The target is a response regulatory domain-containing protein.

Target sequence: MSMRCLLVDDSIRFLEAARSLLERDGIPVVGVALSGTEALAQAAELTPDIVLVDLELDGESGFDVAVELTRSVSCVIILISTHALDDVQELVAGSPARGFLPKSALSARAIRELLGGDGEGPPA

Starting binder: QEEEEEELEEKIEELQEKMRRIRRLIRIVRRLLRRGDSRDLYLLFRLRRKLQRELVELEFIVEVAKEELEEFREEERKRRRRRG

Structure prediction before any mutation:
Amino acid sequence: MSMRCLLVDDSIRFLEAARSLLERDGIPVVGVALSGTEALAQAAELTPDIVLVDLELDGESGFDVAVELTRSVSCVIILISTHALDDVQELVAGSPARGFLPKSALSARAIRELLGGDGEGPPA
Amino acid sequence: QEEEEEELEEKIEELQEKMRRIRRLIRIVRRLLRRGDSRDLYLLFRLRRKLQRELVELEFIVEVAKEELEEFREEERKRRRRRG
């Protein structure tokens, strides 16, 4: 699977840091979006393989953005949040996302594991 | 190059100071919420969540910046050894 990534978050500082981290470790970040409207427009233009979507976007639900993205483009959604999984488990389980990562655990390795990385046993 | 290192150090320090201010604000908001007598409890709950979100994001950003600083310093050490 190609790993062309779109990042969706309302924090410019977070987007800059996440892009730096992911690109350093071999995941190209082809775009960043500050809102759901911007994310949908960029996904249509850039056709990313992976979209990381913050659950809490200013004035919007990242869950709703993820649903709209999967309806408009062929991409894999990973939800991200400052919440731990336990706090948002029902919302994530009802979403079209492949998985969820707390922002504190965001890394190229964590993304690869969600996408079915080679040879690493899944956690229980 | 040395100027770039200083800029990164200043960025980290600035962000850490902001984190300290946010931690103080969270403590104040938590105290107000425990009293439970404010007419604006919903607004206080939302403020606490916003501050907590920002703090977690800044922790991530600072960690990424510290890793970048260490990489910069390692490359400078290698470059100086080659010239010396």

All structures here are predictions, and every outcome is computed from them rather than measured.

The first design carries Lys18Glu and Arg53Lys, and its predicted effect is positive. On the binder's first helix, Lys18 sits near the like-charged target Arg13, whereas Glu18 forms a salt bridge with it. On the second helix, Lys53 keeps the arginine's bridges to target Asp10 and Asp54 but loses the one to Glu56. Turning repulsion into attraction plausibly explains the gain, though neither mutation is isolated. This design becomes the incumbent.

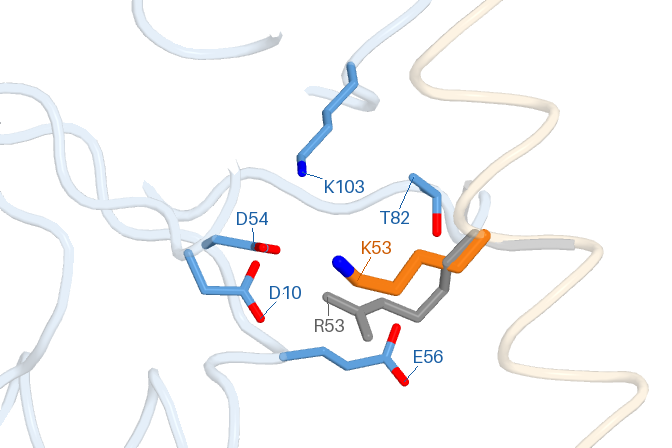
Arg53Lys beside target Asp10, Asp54 and Glu56, with the old side chain gray, the new one orange and target residues blue. Each close-up shows one of several predicted models, with close polar atoms joined by dashes; the text counts only contacts that most of the models share.

Leu15Glu with Phe60Met ranks far lower, and no reliable complex emerges. Binder Leu15 only grazes target Arg13, but Phe60 lies against a hydrophobic patch of target Phe14, Ala17, Ala18, Leu21 and Leu106. Flexible methionine may be a poor substitute for a rigid ring there.

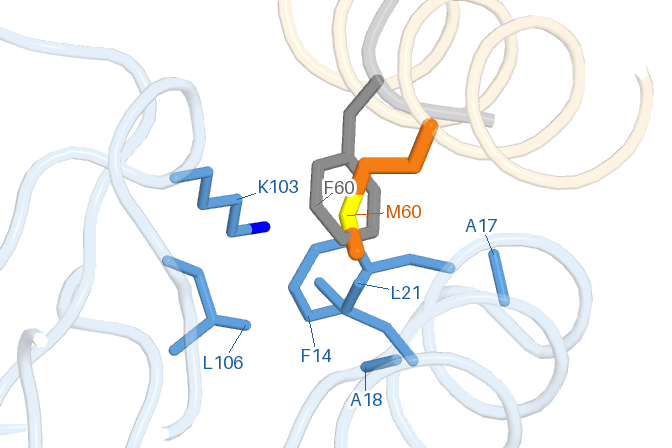
Phe60Met among target Phe14, Ala17, Leu21 and Leu106.

Combining Leu15Tyr, Glu57Asp and Phe60Arg sharply decreases predicted affinity and leaves the binder's placement uncertain. Asp57 retains a negative charge where the glutamate pairs with target Lys103 but also crowds several aspartates. Arginine at 60, bringing charge to the nonpolar patch, is the likelier culprit.

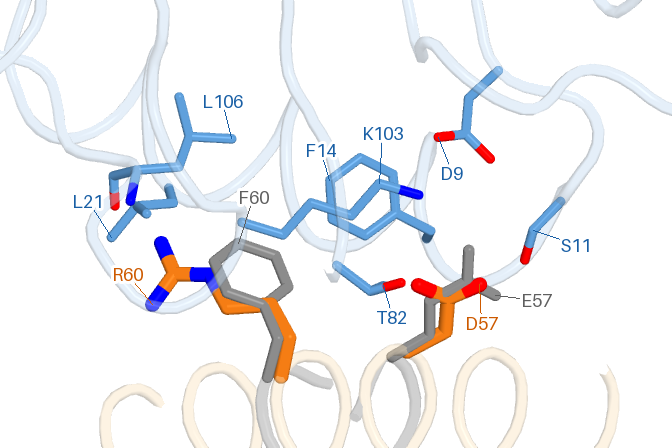
Phe60Arg and Glu57Asp, overlaid on the earlier pose, near target Asp9, Phe14, Leu21 and Lys103.

Glu18Asp plus Lys53Met is expected to hurt. The shorter Asp18 still pairs with target Arg13, while Met53 keeps contact with target Thr82 but gives up the bridges to Asp10 and Asp54. Either the shorter acid or the missing charge could be responsible.

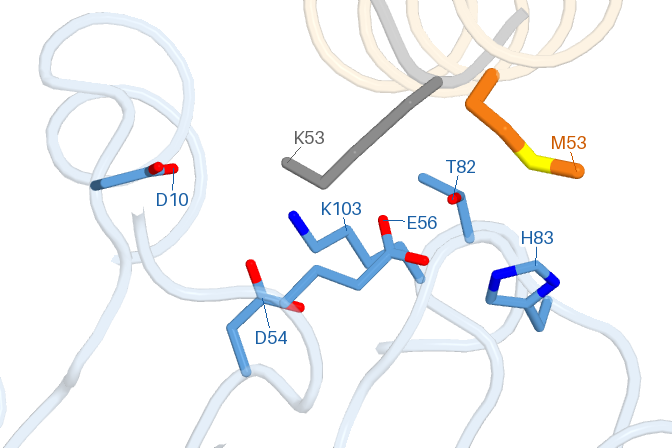
Lys53Met near target Asp10, Asp54 and Thr82.

With Glu57Asn, Glu68Phe and Glu71Asp, predicted affinity increases. Neutral Asn57 replaces the salt bridge to target Lys103 with a hydrogen bond, touches Phe14, and removes a negative charge from beside Asp9, Asp10 and Asp54. Binder Phe68 trades a hydrogen bond to target Ser20 for packing against Ser20 and Arg24, and Asp71 preserves the bridge to Arg24. Less repulsion and more packing may both contribute. All three mutations pass into the new incumbent.

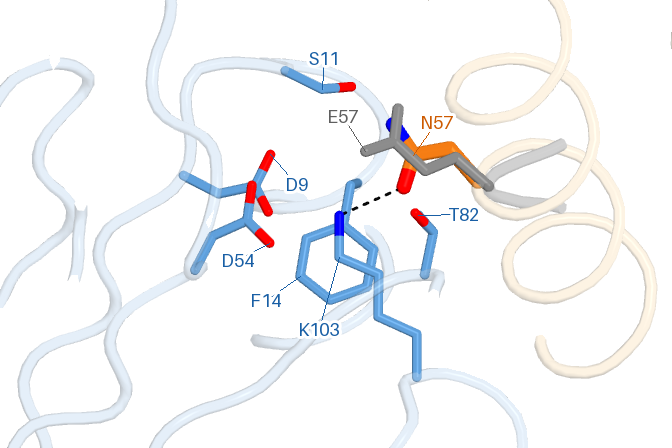
Glu57Asn near target Asp9, Phe14, Asp54 and Lys103.

The predicted effect of Glu18Met, Glu54Gln and Phe60Gln is strongly negative, with no dependable binding geometry. Both binder glutamates pair with target Arg13 in the incumbent. Neutralizing them while offering a polar amide to the hydrophobic patch probably weakens both sites.

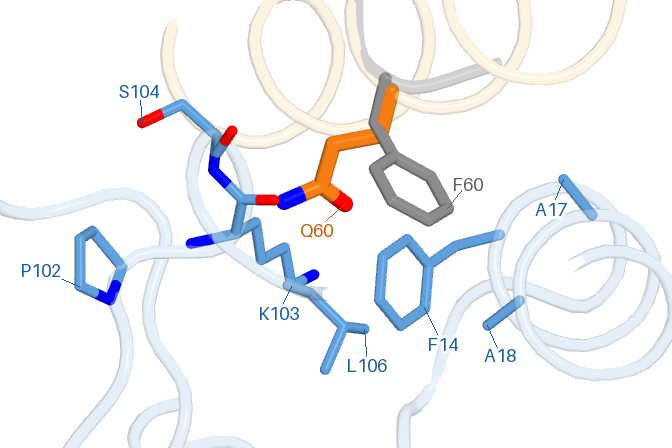
Phe60Gln, superimposed on the earlier pose, near target Phe14, Ala17 and Leu106.

A design with Lys53Glu, Phe60Glu and Asp71Gln ranks much lower and cannot be placed with confidence. In the incumbent's arrangement, Glu53 would face the target's acidic cluster, Glu60 would meet nonpolar side chains, and Gln71 would lack the charge that pairs with target Arg24. Any of these could cost affinity in the model.

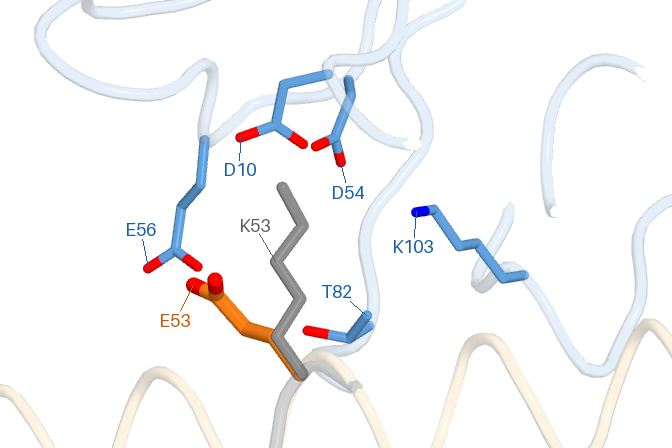
Lys53Glu, laid onto the earlier pose, facing target Asp10, Asp54 and Glu56.

Leu15Tyr, Arg49Gln and Phe60His together are expected to hurt badly, and the docking is again unresolved. Glutamine cannot reproduce binder Arg49's salt bridge to target Glu56. Histidine keeps a ring at 60, but perhaps one too small and polar for the patch.

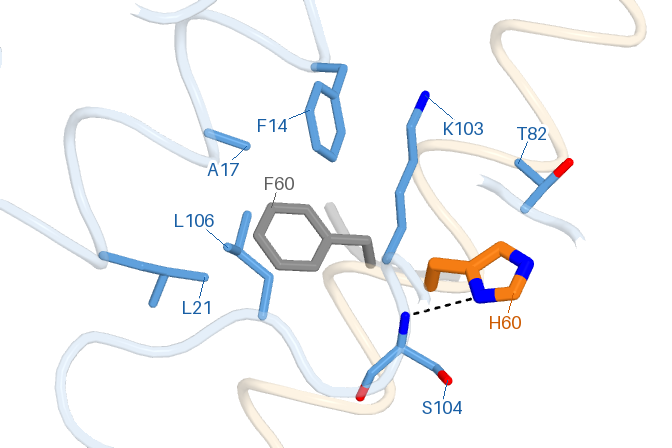
Phe60His near target Phe14, Ala17, Leu21 and Leu106.

Val56Thr and Glu67Ile leave predicted affinity about unchanged, so the incumbent stays. Binder Thr56 rests against target Thr82, as the similarly shaped valine does. Ile67 exchanges a salt bridge to target Arg24 for packing against it, which may be tolerated because binder Asp71 still supplies an opposite charge.

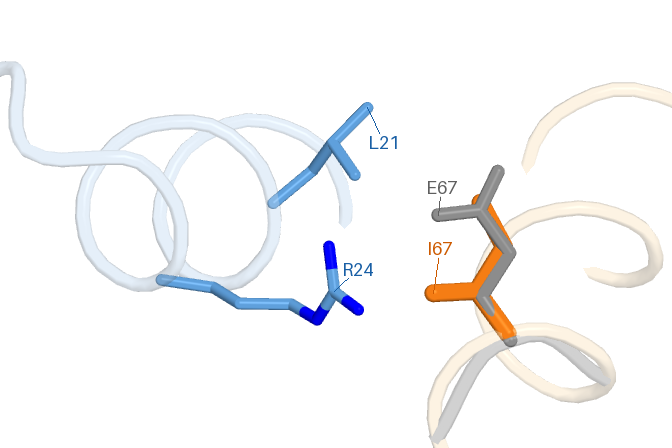
Glu67Ile beside target Leu21 and Arg24.

The predicted effect of Arg49Lys, Glu54Asp and Val56Gln is neutral. Binder Lys49 and Asp54 lose their salt bridges to target Glu56 and Arg13, respectively, while Gln56 adds a hydrogen bond to target Thr82. The new bond may offset the losses, or those bridges may contribute little.

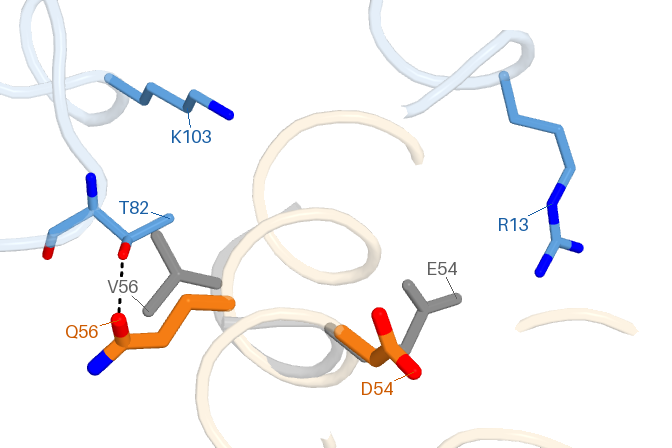
Val56Gln and Glu54Asp with target Arg13, Thr82 and Lys103.

Glu76Ile with Arg79Glu ranks about level with the incumbent. Both positions lie late in the binder's second helix and make no lasting contact with the target before or after mutation.

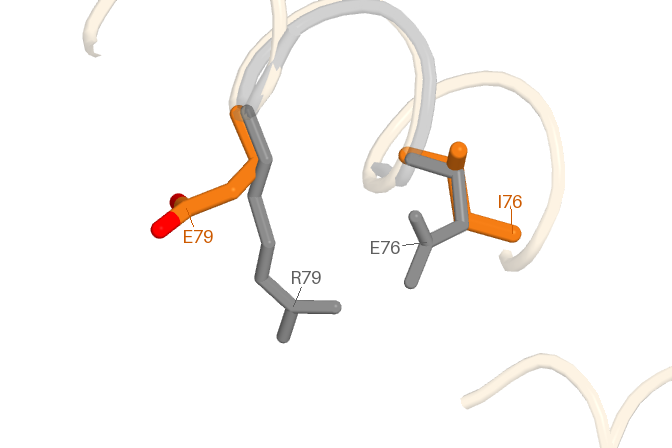
Glu76Ile and Arg79Glu, with no target residue near enough to draw.

For Arg49His, Phe60Tyr and Phe68Leu, predicted affinity decreases. Binder His49 reduces the bridge with target Glu56 to a hydrogen bond, and Leu68 only brushes target Ser20 and Arg24. Tyr60 stays on the patch and hydrogen-bonds to the backbone of target Leu106, but loses Leu21. A six-membered ring seems to preserve the binding arrangement, while the decline could come from any of the three sites.

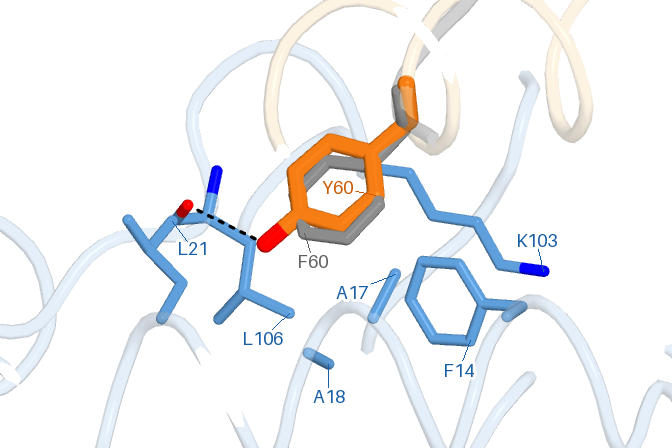
Phe60Tyr among target Phe14, Leu21, Lys103 and Leu106.

The design bearing Arg49Asn, Phe60Trp and Asp71Ala ranks lower. Trp60 covers the whole patch and hydrogen-bonds to the backbone of target Lys103, although binder Val64 loses contact with target Ala17. Asn49 and Ala71 abandon the bridges to target Glu56 and Arg24, so the drop cannot be assigned to tryptophan alone.

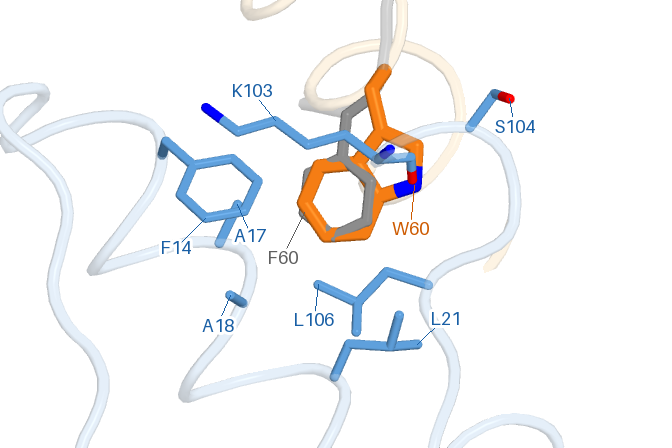
Phe60Trp near target Phe14, Leu21, Lys103 and Ser104.

Leu15Gln, Glu18Ala and Val64Lys have a large negative predicted effect. Binder Gln15 gains a hydrogen bond to target Arg13, but Ala18 loses the salt bridge. Lys64 gives up valine's packing against target Ala17 and Leu21, and binder Phe60 and Ile61 also shed hydrophobic contacts. A charge at 64 may unsettle the nonpolar center even with Phe60 present.

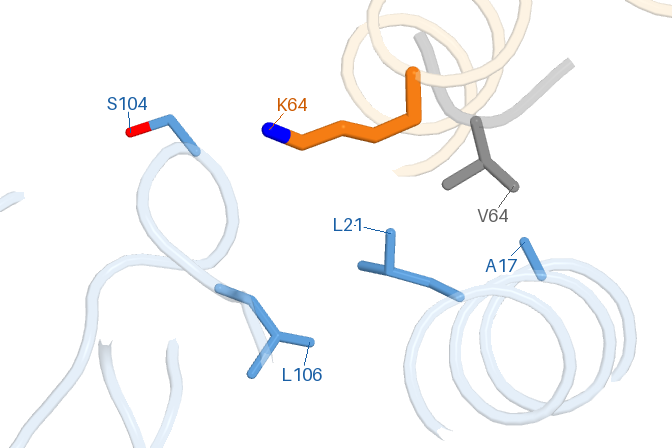
Val64Lys near target Ala17, Leu21 and Leu106.

The binder mutations Arg24Ala and Asp37Gly are expected to make little difference. Neither position, in the first helix and the connecting loop respectively, engages the target consistently with the old or the new residue.

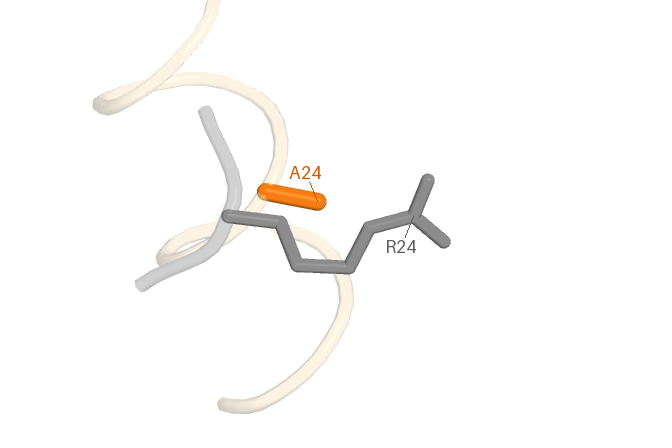
Binder Arg24Ala, with no target residue close enough to show.

Pairing Leu15Val with Lys53Met leaves the ranking essentially unchanged. Val15 drops a marginal contact with target Arg13. Met53 loses the bridges to target Asp10 and Asp54 but lies against Glu56 and Thr82, and no longer puts a positive charge near Lys103. Charge at 53 therefore looks dispensable here. The earlier decline with Met53 may reflect its partner Glu18Asp or the different background, which still had Glu57.

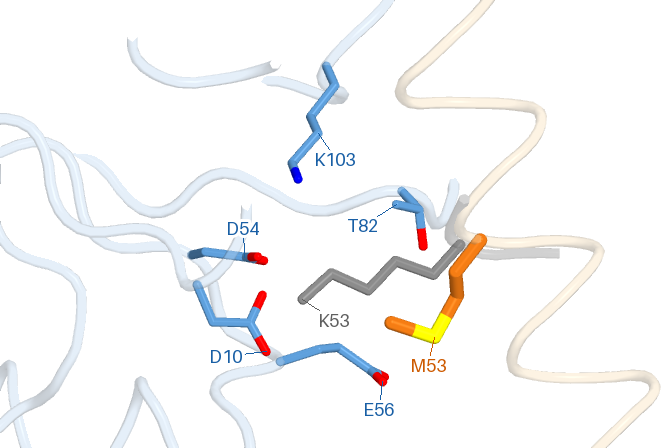
Lys53Met near target Asp10, Asp54, Glu56 and Thr82.

With Glu18Asp, Phe60Leu and Ile61Met, predicted affinity falls steeply and no credible complex forms. The mutations shorten the acid facing target Arg13, remove the ring at 60, and replace the branched Ile61 that lies against target Arg13, Phe14 and Ala17. Leucine's showing suggests that hydrophobicity alone is insufficient at 60, though the other mutations confound this.

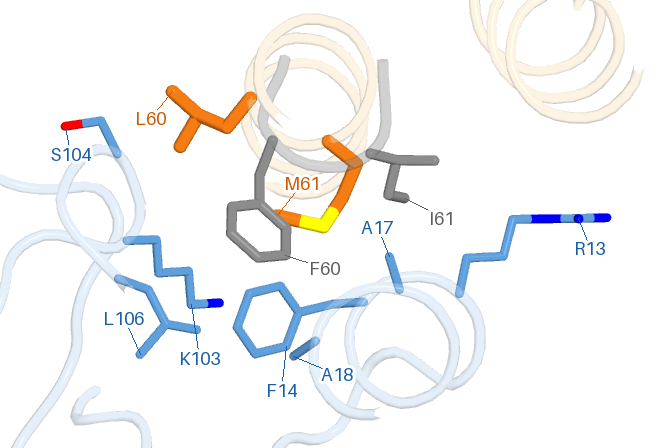
Phe60Leu and Ile61Met near target Arg13, Phe14, Ala17 and Leu106.

The best design overall carries Lys18Glu, Arg53Lys, Glu57Asn, Glu68Phe and Glu71Asp. It ranks far higher than the starting binder, and its interface is predicted with confidence.

Final binder: QEEEEEELEEKIEELQEEMRRIRRLIRIVRRLLRRGDSRDLYLLFRLRRKLQKELVNLEFIVEVAKEFLEDFREEERKRRRRRG

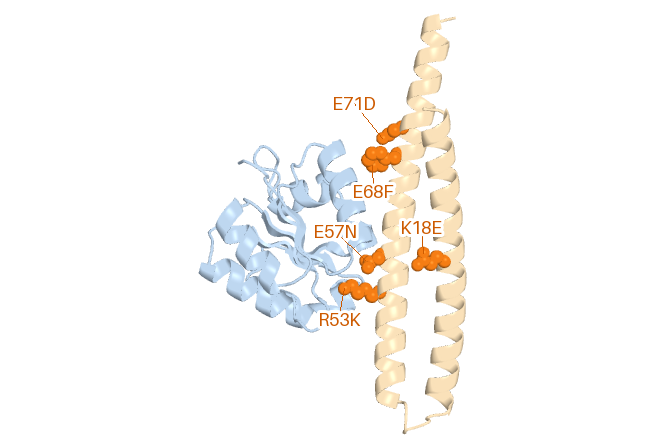
The final complex, with the target pale blue, the binder pale orange and the mutated side chains as orange spheres.

The predictions favor a hydrophobic center on the binder's second helix, with Phe60, Ile61 and Val64 covering the target patch around Phe14, Ala17, Leu21 and Leu106. Phenylalanine looks best at 60. Designs with tyrosine or tryptophan rank lower, and those with any other replacement tried lose a reliable complex, although position 60 never changes alone.

Around that center, the models favor glutamate at binder position 18 for target Arg13, a neutral amide at 57 between the target's aspartates and Lys103, and Phe68 with an acid at 71 for target Arg24. Binder Arg49 and Lys53 complement the target's acidic cluster, but lysine at 49 and methionine at 53 can be tolerated, and positions 54, 56 and 67 also allow some variation. The predictions argue against charged or small polar side chains in the hydrophobic center and against a positive charge facing target Arg13, and they show no gain from the mutations tried away from the interface.